# Reshaping a minibinder against the C-terminal domain of release factor 3

The binder covered a surface built from a target helix bearing exposed leucines, a tyrosine and charged side chains, together with neighboring loops. This surface belonged to a peptide chain release factor 3 C-terminal domain-containing protein from Pseudomonadota.

Target sequence: MFFEGIPNFAPELFRRVRARDPLKSKQLEKGIRELSEEGATQAFMPLSGNGTVVGAVGALQFDLVAYRLQEEYRADCLYDQSSVHTARWVICDDETKLAEFRAKNLDQLALDAGGFLTFLATSRANLELTQERWPEVQFSSTREHGAKA

Starting binder, 66 residues: NPALERVRYEYYRARRKDRRALRILKERYLRRNPDDEDAEEVLEEMEEEFERILAQMLRALLRKLA

Structure prediction before any mutation:
């Protein structure tokens, strides 16, 4: 069952997450996706393929998520520090500009749990400079969540 | 609005597993910190943060559907 209660506003805290036991990586990824789909956390999967970033609005969320991953998915996780400061949903009606943007900013782009493109900024200055350089691209602090059912 | 109340109900129902997890984390804190004179305050802060997290996430969900 897909619960479209995924929060569509930028988290305030970010951590990288990986399985303590590499043999449990599949279970960990499943657990993170499903917990995000039910609204327990937010997840971002970098396009570069460098592992999942978990977002939270409060530090307690990370502890709750870690407990539930172990309890419900038998997947202990480890959190690592993330350079991500904030996230913005990327919207651009110009397909040529969007393709250029994706190519030049690949290392800061990710998909959220619903498959929507996000820019993971490392600082306020990084975000502002990127917005200035790419005026054709809209950076939204909320996602237009297509709850088309 | 019945649709929004149904969403609120389903959201809190989904969060029951998070509330159970919170209970375990609070018990774990007490076991690990038996001499902490501020333990009750720490547990209350955990509860307040949990409620703040739920409220913020639910507001975002309801705003999207409204």
């Amino acid at each position: 069952m897909f619960f479209e209660g995924i929060p569509n506003f930028a988290p305030e805290l970010f951590r990288r997450v990986r399985a303590r036991d590499p043999l449990k990586s599949k279970q960990l990824e499943k657990g993170i996706r499903e917990l995000s789909e039910e609204g327990a956390t937010q997840a971002f999967m970098p396009l570069s393929g460098n592992g999942t970033v978990v977002g939270a609005v409060g530090a307690l969320q990370f502890d709750l998520v870690a407990y539930r991953l172990q309890e419900e998915y038998r997947a202990d996780c480890l959190y690592d520090q993330s350079s991500v400061h904030t996230a913005r949903w990327v919207i651009c009606d110009d397909e040529t500009k969007l393709a250029e943007f994706r190519a030049k900013n690949l290392d800061q782009l990710a998909l959220d749990a619903g498959g929507f493109l996000t820019f993971l900024a490392t600082s306020r200055a990084n975000l502002e400079l990127t917005q200035e350089r790419w005026p054709e691209v809209q950076f939204s602090s909320t996602r237009e969540h297509g709850a088309k059912a | 609005n019945p649709a929004l109340e149904r969403v609120r109900y389903e959201y809190y129902r989904a969060r029951r597993k998070d509330r159970r997890a919170l209970r375990i984390l609070k018990e774990r804190y007490l076991r690990r910190n038996p001499d902490d004179e501020d333990a009750e305050e720490v547990l209350e802060e955990m509860e307040e943060e949990f409620e703040r997290i739920l409220a913020q996430m639910l507001r975002a969900l309801l705003r999207k559907l409204a």

All structures and binding outcomes here were predicted by computation, and none was measured in an experiment.

The binder's first helix lay against target Leu64, Tyr67 and Arg68, while its second ran from target Leu60 toward the N-terminal loop. Each variant was made from the running best, initially the starting design, and compared with it. Residues belong to the binder unless marked as the target's.

## Alanine in place of Ile24, isoleucine in place of Met46, tryptophan in place of Met57

Ile24 rested on target Tyr67, Met46 grazed target Leu60, and Met57 touched target Pro7. The variant was predicted to bind more weakly and was set aside. Trp57 reached a broad patch including target Phe9 and Gln61, but Glu49 lost its hydrogen bond to the backbone of target Ala59. Accommodating the large ring may have disturbed the second helix.

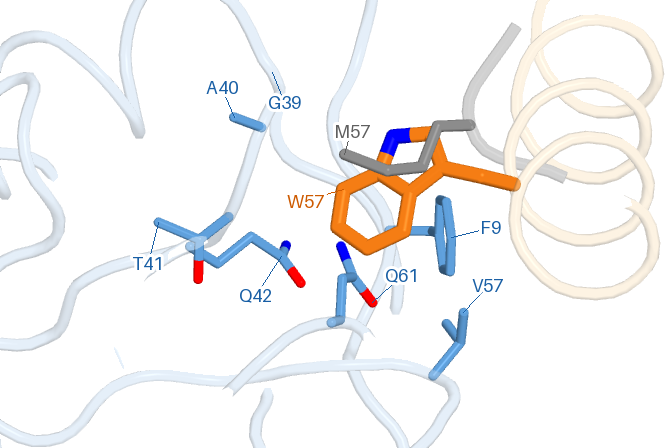
Tryptophan (orange) in place of Met57 (gray), with target residues including Phe9, Val57 and Gln61 in blue. Only one of the repeated predictions is pictured each time, with dashes for its possible hydrogen bonds; a bond that most other predictions lack is treated as absent in the text.

## Arginine in place of Lys17, valine in place of Ile24, methionine in place of Lys26 and Gln56

Lys17, Ile24 and Gln56 met target Arg68, Tyr67 and Val57, respectively, while Lys26 had no lasting partner. The calculation strongly disfavored this combination. It could not place the binder reliably, leaving no contacts to explain the loss.

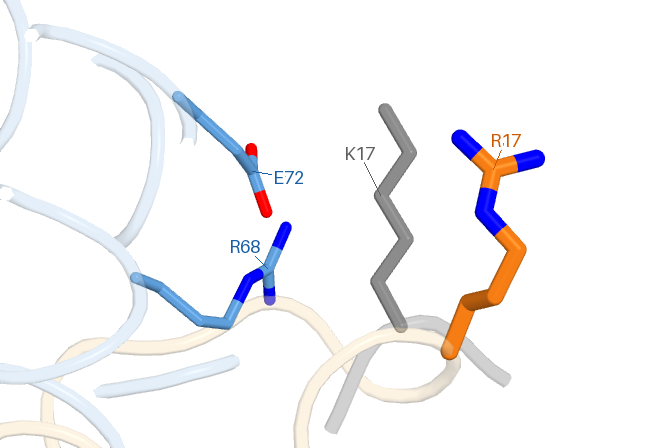
Arginine in place of Lys17 near target Arg68 and Glu72, with the variant overlaid on the earlier pose.

## Arginine in place of Lys17, glutamate in place of Met46, phenylalanine in place of Ile53, asparagine in place of Met57

Ile53 nestled against target Val57, Gly58 and Gln61, and Lys17, Met46 and Met57 lay by target Arg68, Leu60 and Pro7. Together the mutations were expected to hurt. The binder shifted, and Glu46 took over Glu49's hydrogen bonds to the target backbone. Phe53 retained only target Val57, suggesting that a ring fitted poorly there.

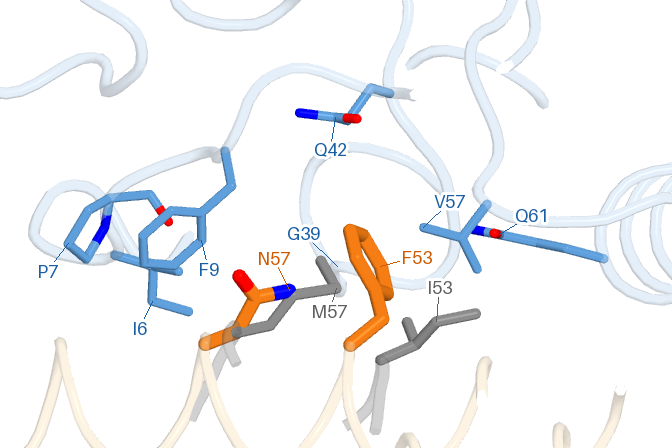
Phenylalanine in place of Ile53 and asparagine in place of Met57 near target Ile6, Val57 and Gln61, with the old binder overlaid on the new pose.

## Phenylalanine in place of Tyr11

Tyr11, in the first helix, leaned on target Phe3. Without its hydroxyl group, the binder was predicted to bind more tightly, and this variant became the running best. Phe11 made no persistent target contact, so the contacts did not explain the gain.

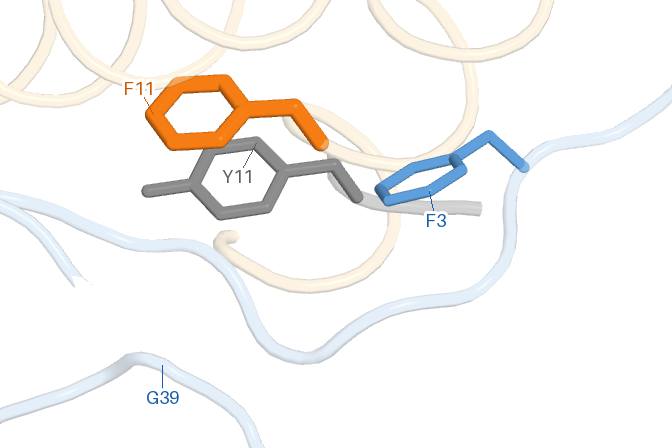
Phenylalanine in place of Tyr11, with target Phe3 and Gly39.

## Valine in place of Ile53

From the second helix, Ile53 covered target Val57, Gly58 and Gln61. Shortening it was expected to hurt badly, so isoleucine stayed. Valine kept two of those partners but no longer reached target Gly58. Because glycine has no side chain, isoleucine's extra carbon probably filled space against the target backbone.

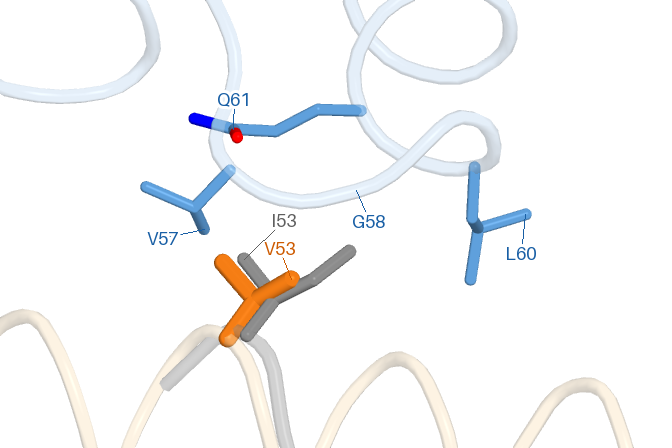
Valine in place of Ile53, with target Val57, Gly58 and Gln61.

## Alanine in place of Arg15

Arg15 formed a salt bridge with target Glu38 and hydrogen bonds to the backbone of target Glu38 and Gly39. Predicted binding was about the same, and the mutation was not kept. Those bonds vanished, but the binder shifted, bringing Ala14 against target Glu38. New contacts, and relief of repulsion from target Arg68, may have offset the loss.

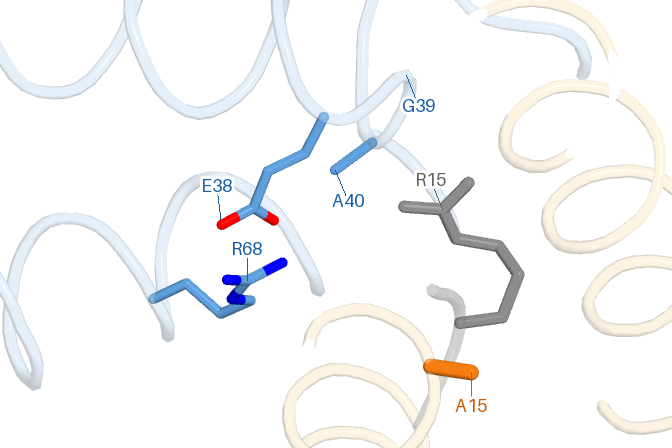
Alanine in place of Arg15, with target Glu38, Gly39 and Arg68.

## Leucine in place of Phe50

Phe50 pressed against Leu64 on the target helix. The variant was predicted to bind far more weakly. Leu50 only brushed target Leu60 and Leu64, which suggested that being hydrophobic was insufficient without the ring's reach.

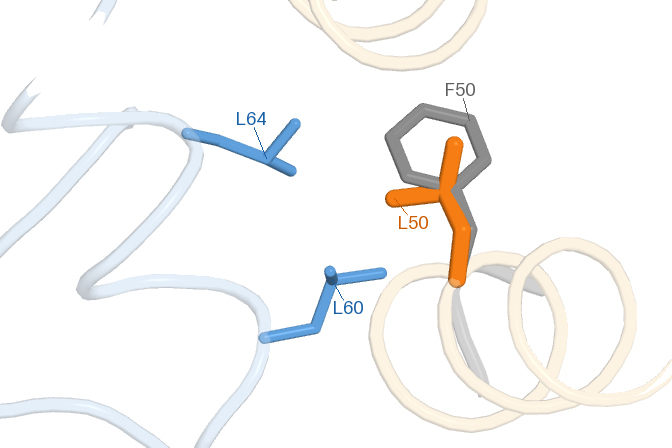
Leucine in place of Phe50, with target Leu60 and Leu64.

## Glycine in place of Glu49, tyrosine in place of Met57 and Lys64, isoleucine in place of Leu65

In the running best, Glu49 touched target Leu60, Met57 met target Phe9, and Lys64 lay against target Asn8 and Glu144. Leu65 had no regular partner. This set was disfavored by the calculation. Both tyrosines added hydrogen bonds, but Gly49 scarcely reached target Leu60. Lost packing and glycine's tendency to loosen helices may have outweighed the additions.

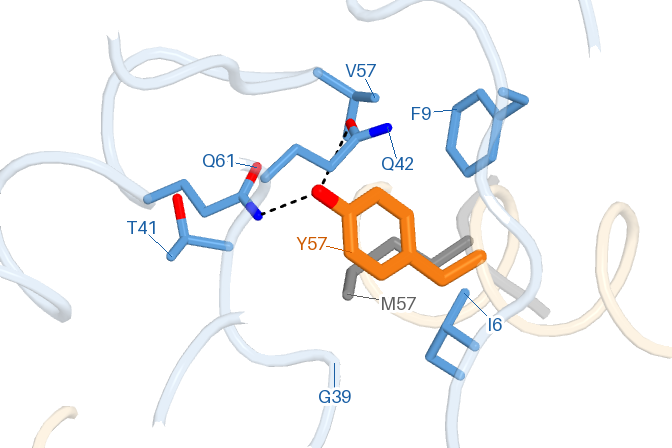
Tyrosine in place of Met57, with target Phe9, Gln42 and Gln61.

## Phenylalanine in place of Met57

Met57 sat against Phe9 in the target's N-terminal loop. The calculation strongly disfavored the replacement. Phe57 touched both target Pro7 and Phe9, but neighboring Gln56 lost its hydrogen bond to target Glu12. Flexible methionine probably fitted better than a rigid ring, consistent with the earlier tryptophan and tyrosine variants.

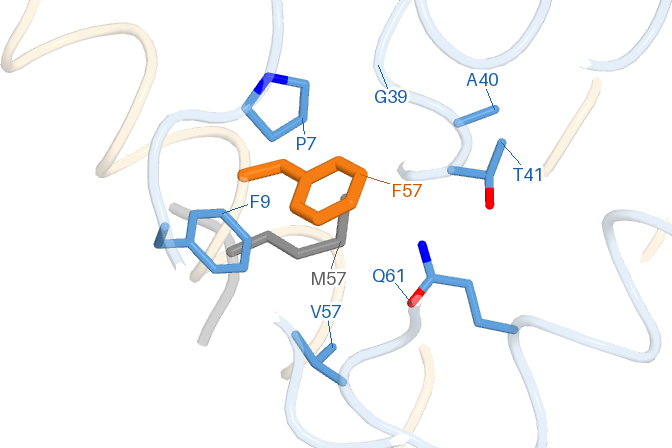
Phenylalanine in place of Met57, with target Pro7 and Phe9.

## Arginine in place of Glu10, valine in place of Ile24, glutamate in place of Leu61

Glu10 had no stable contact, Ile24 rested on target Tyr67, and Leu61 skimmed target Asn8. These mutations were expected to help, and all three entered the running best. Arg10 reached target Phe3, Val24 kept the tyrosine contact, and Glu61 hydrogen-bonded to the side chain and backbone of target Asn8. A polar partner plausibly suited that loop better than leucine, although Glu61 was never tested alone.

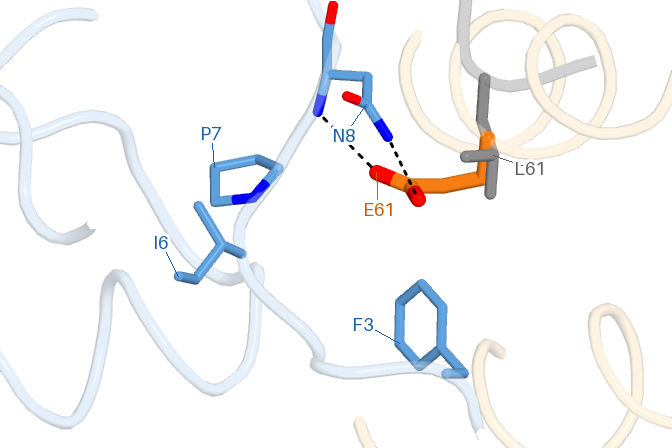
Glutamate in place of Leu61, with target Phe3 and Asn8.

## Tryptophan in place of Asp18, methionine in place of Ala21, serine in place of Ala60

Asp18 formed a salt bridge with target Arg68. Ala21 fitted against target Tyr67 and Arg68, and Ala60 against target Asn8 and Phe9. Much weaker binding was predicted, and no dependable arrangement emerged. Losing the charge pair while crowding a close-fitting surface was one possible cause.

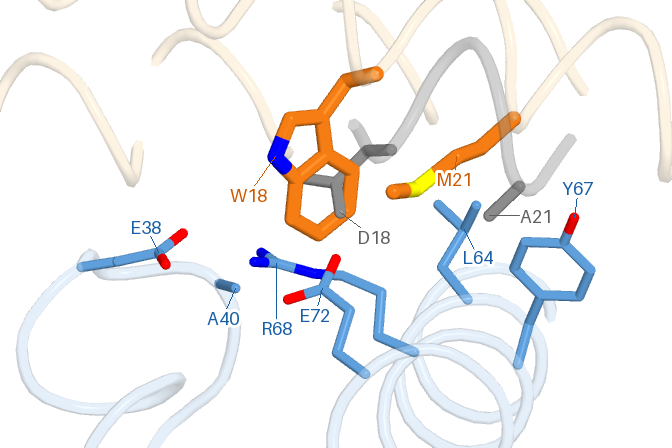
Tryptophan in place of Asp18 and methionine in place of Ala21, with target Tyr67 and Arg68.

## Arginine in place of Lys17, alanine in place of Glu44 and Lys64, glutamine in place of Arg59

Lys17 touched target Arg68 and paired with target Glu72. Lys64 met target Asn8 near the positive target Arg143, while Glu44 and Arg59 lacked steady partners. The calculation favored this variant, which became the running best. Arg17 preserved lysine's contacts, and Ala64 settled against target Asn8 and His145. Removing repulsion at position 64 may have contributed, though that mutation was not isolated.

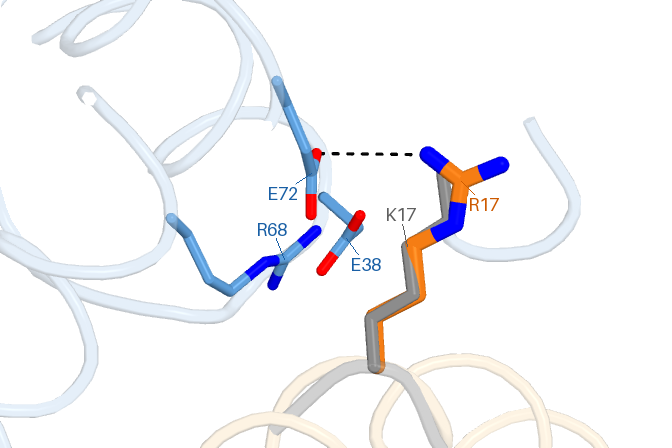
Arginine in place of Lys17, with target Arg68 and Glu72.

## Methionine in place of Phe11, asparagine in place of Phe50, alanine in place of Ile53

Phe11 had no lasting contact, whereas Phe50 covered target Leu60 and Leu64, and Ile53 met target Val57, Gly58 and Gln61. The combination was expected to hurt severely. The binder could not be positioned with confidence, probably because much of its central hydrophobic surface was gone.

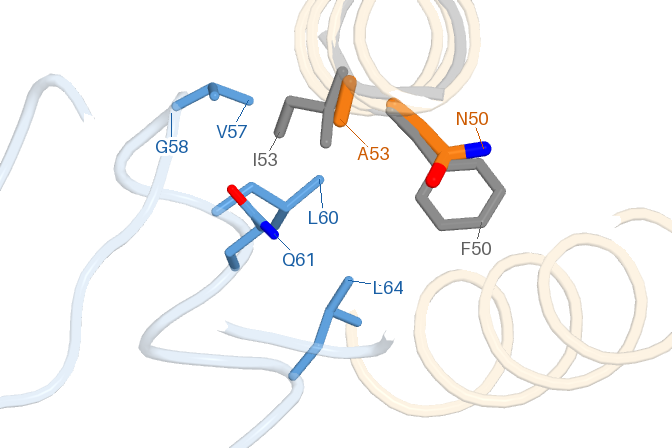
Alanine in place of Ile53 and asparagine in place of Phe50 near target Val57, Leu60 and Leu64, overlaid on the earlier pose.

## Glutamine in place of Arg10, serine in place of Phe11, isoleucine in place of Leu25, leucine in place of Phe50

Arg10 grazed target Phe3, and Phe11 lacked a consistent partner. Leu25 lay on target Asp63 and Leu64, and Phe50 on target Leu60 and Leu64. The variant was predicted to bind much more weakly, and its placement was uncertain. Leu50, already strongly disfavored alone, could have accounted for this.

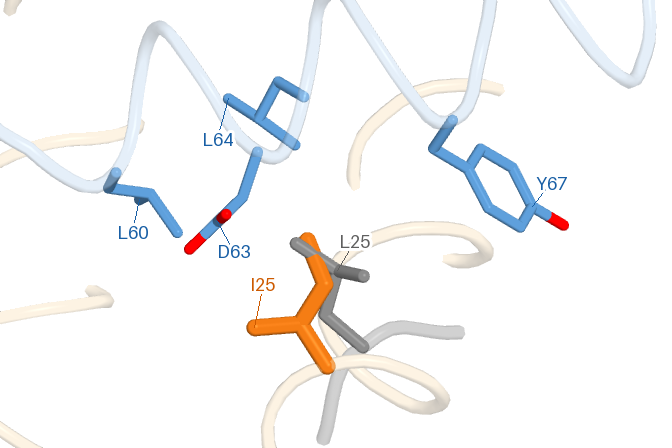
Isoleucine in place of Leu25, with target Asp63 and Leu64.

## Lysine in place of Arg17

Arg17 lay along target Arg68 and formed a salt bridge with target Glu72. The calculation was essentially indifferent to the reversal, so arginine stayed. Lysine made the same contacts, implying that the gain seen when Arg17 was adopted came from the accompanying mutations.

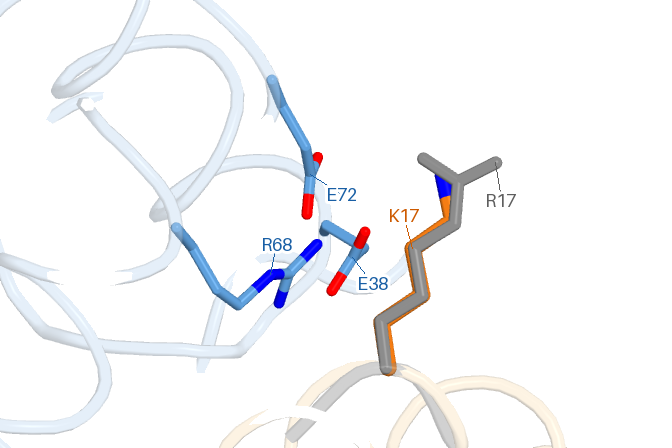
Lysine in place of Arg17, with target Arg68 and Glu72.

## Methionine in place of Asp18, lysine in place of Arg20, glycine in place of Leu22, glutamate in place of Arg31

Asp18 paired with target Arg68 near the like-charged target Glu38, and Leu22 touched target Leu60. Neither Arg20 nor Arg31 engaged the target steadily. Predicted binding hardly changed, and the running best stood. The binder shifted, with Met18 against target Ala40, Leu64 and Arg68. Arg15 lost its salt bridge while Arg10 gained one with target Glu37, so gains and losses may have balanced.

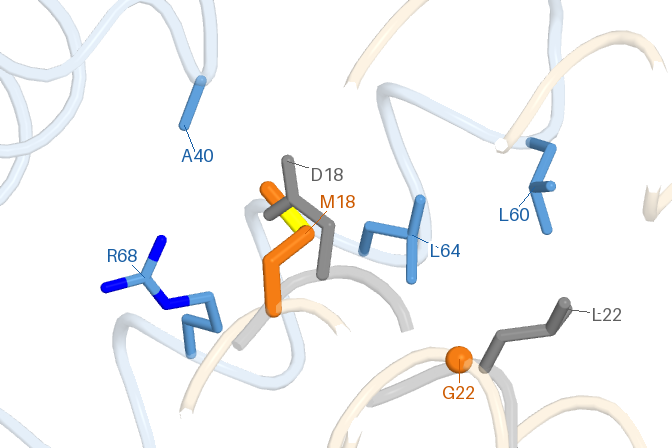
Methionine in place of Asp18 and glycine in place of Leu22, with target Ala40, Leu64 and Arg68.

## Tyrosine in place of Phe11, leucine in place of Arg17, glutamine in place of Leu22, alanine in place of Val24

Phe11 had no firm contact, Arg17 paired with target Glu72, and Leu22 and Val24 touched target Leu60 and Tyr67. The set was heavily disfavored by the calculation, which found no convincing pose. Restoring the less favored Tyr11 and removing a salt bridge may both have contributed.

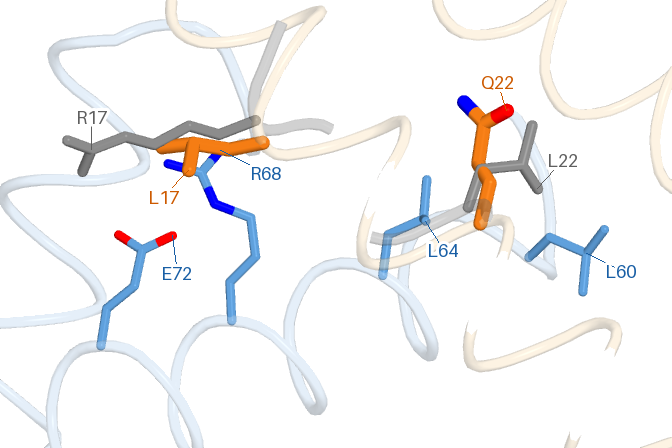
Leucine in place of Arg17 and glutamine in place of Leu22, with target Leu60, Arg68 and Glu72.

## The final design and what the target wanted

The best design carried Arg10, Phe11, Arg17, Val24, Ala44, Gln59, Glu61 and Ala64. It was predicted to bind far more tightly than the start, with a confidently modelled interface.

Final sequence: NPALERVRYRFYRARRRDRRALRVLKERYLRRNPDDEDAEEVLAEMEEEFERILAQMLQAELRALA

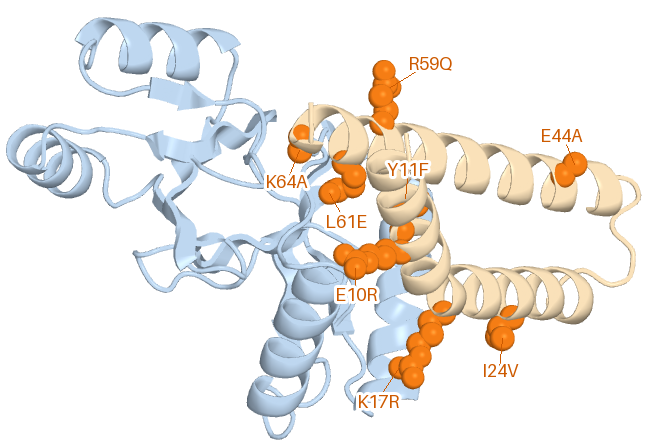
The final complex, with the target pale blue, the binder pale orange and the mutated side chains as orange spheres.

The predictions favored a closely fitted hydrophobic center: phenylalanine at 50 over target Leu60 and Leu64, isoleucine at 53 against target Gly58, and flexible methionine at 57 beside target Phe9. Around it, the best design retained small Ala21, nonpolar Leu25 and the hydrogen bonds from Glu49 to the target backbone.

At the edges, the calculation preferred phenylalanine to tyrosine at 11 and accepted either lysine or arginine at 17. Glutamate at 61 and alanine at 64, both facing target Asn8, were favored within combinations, while the salt bridges from 15 and 18 appeared replaceable. The changes the predictions argued against most clearly were smaller side chains at 50 or 53 and an aromatic ring at 57, even when it touched more of the target.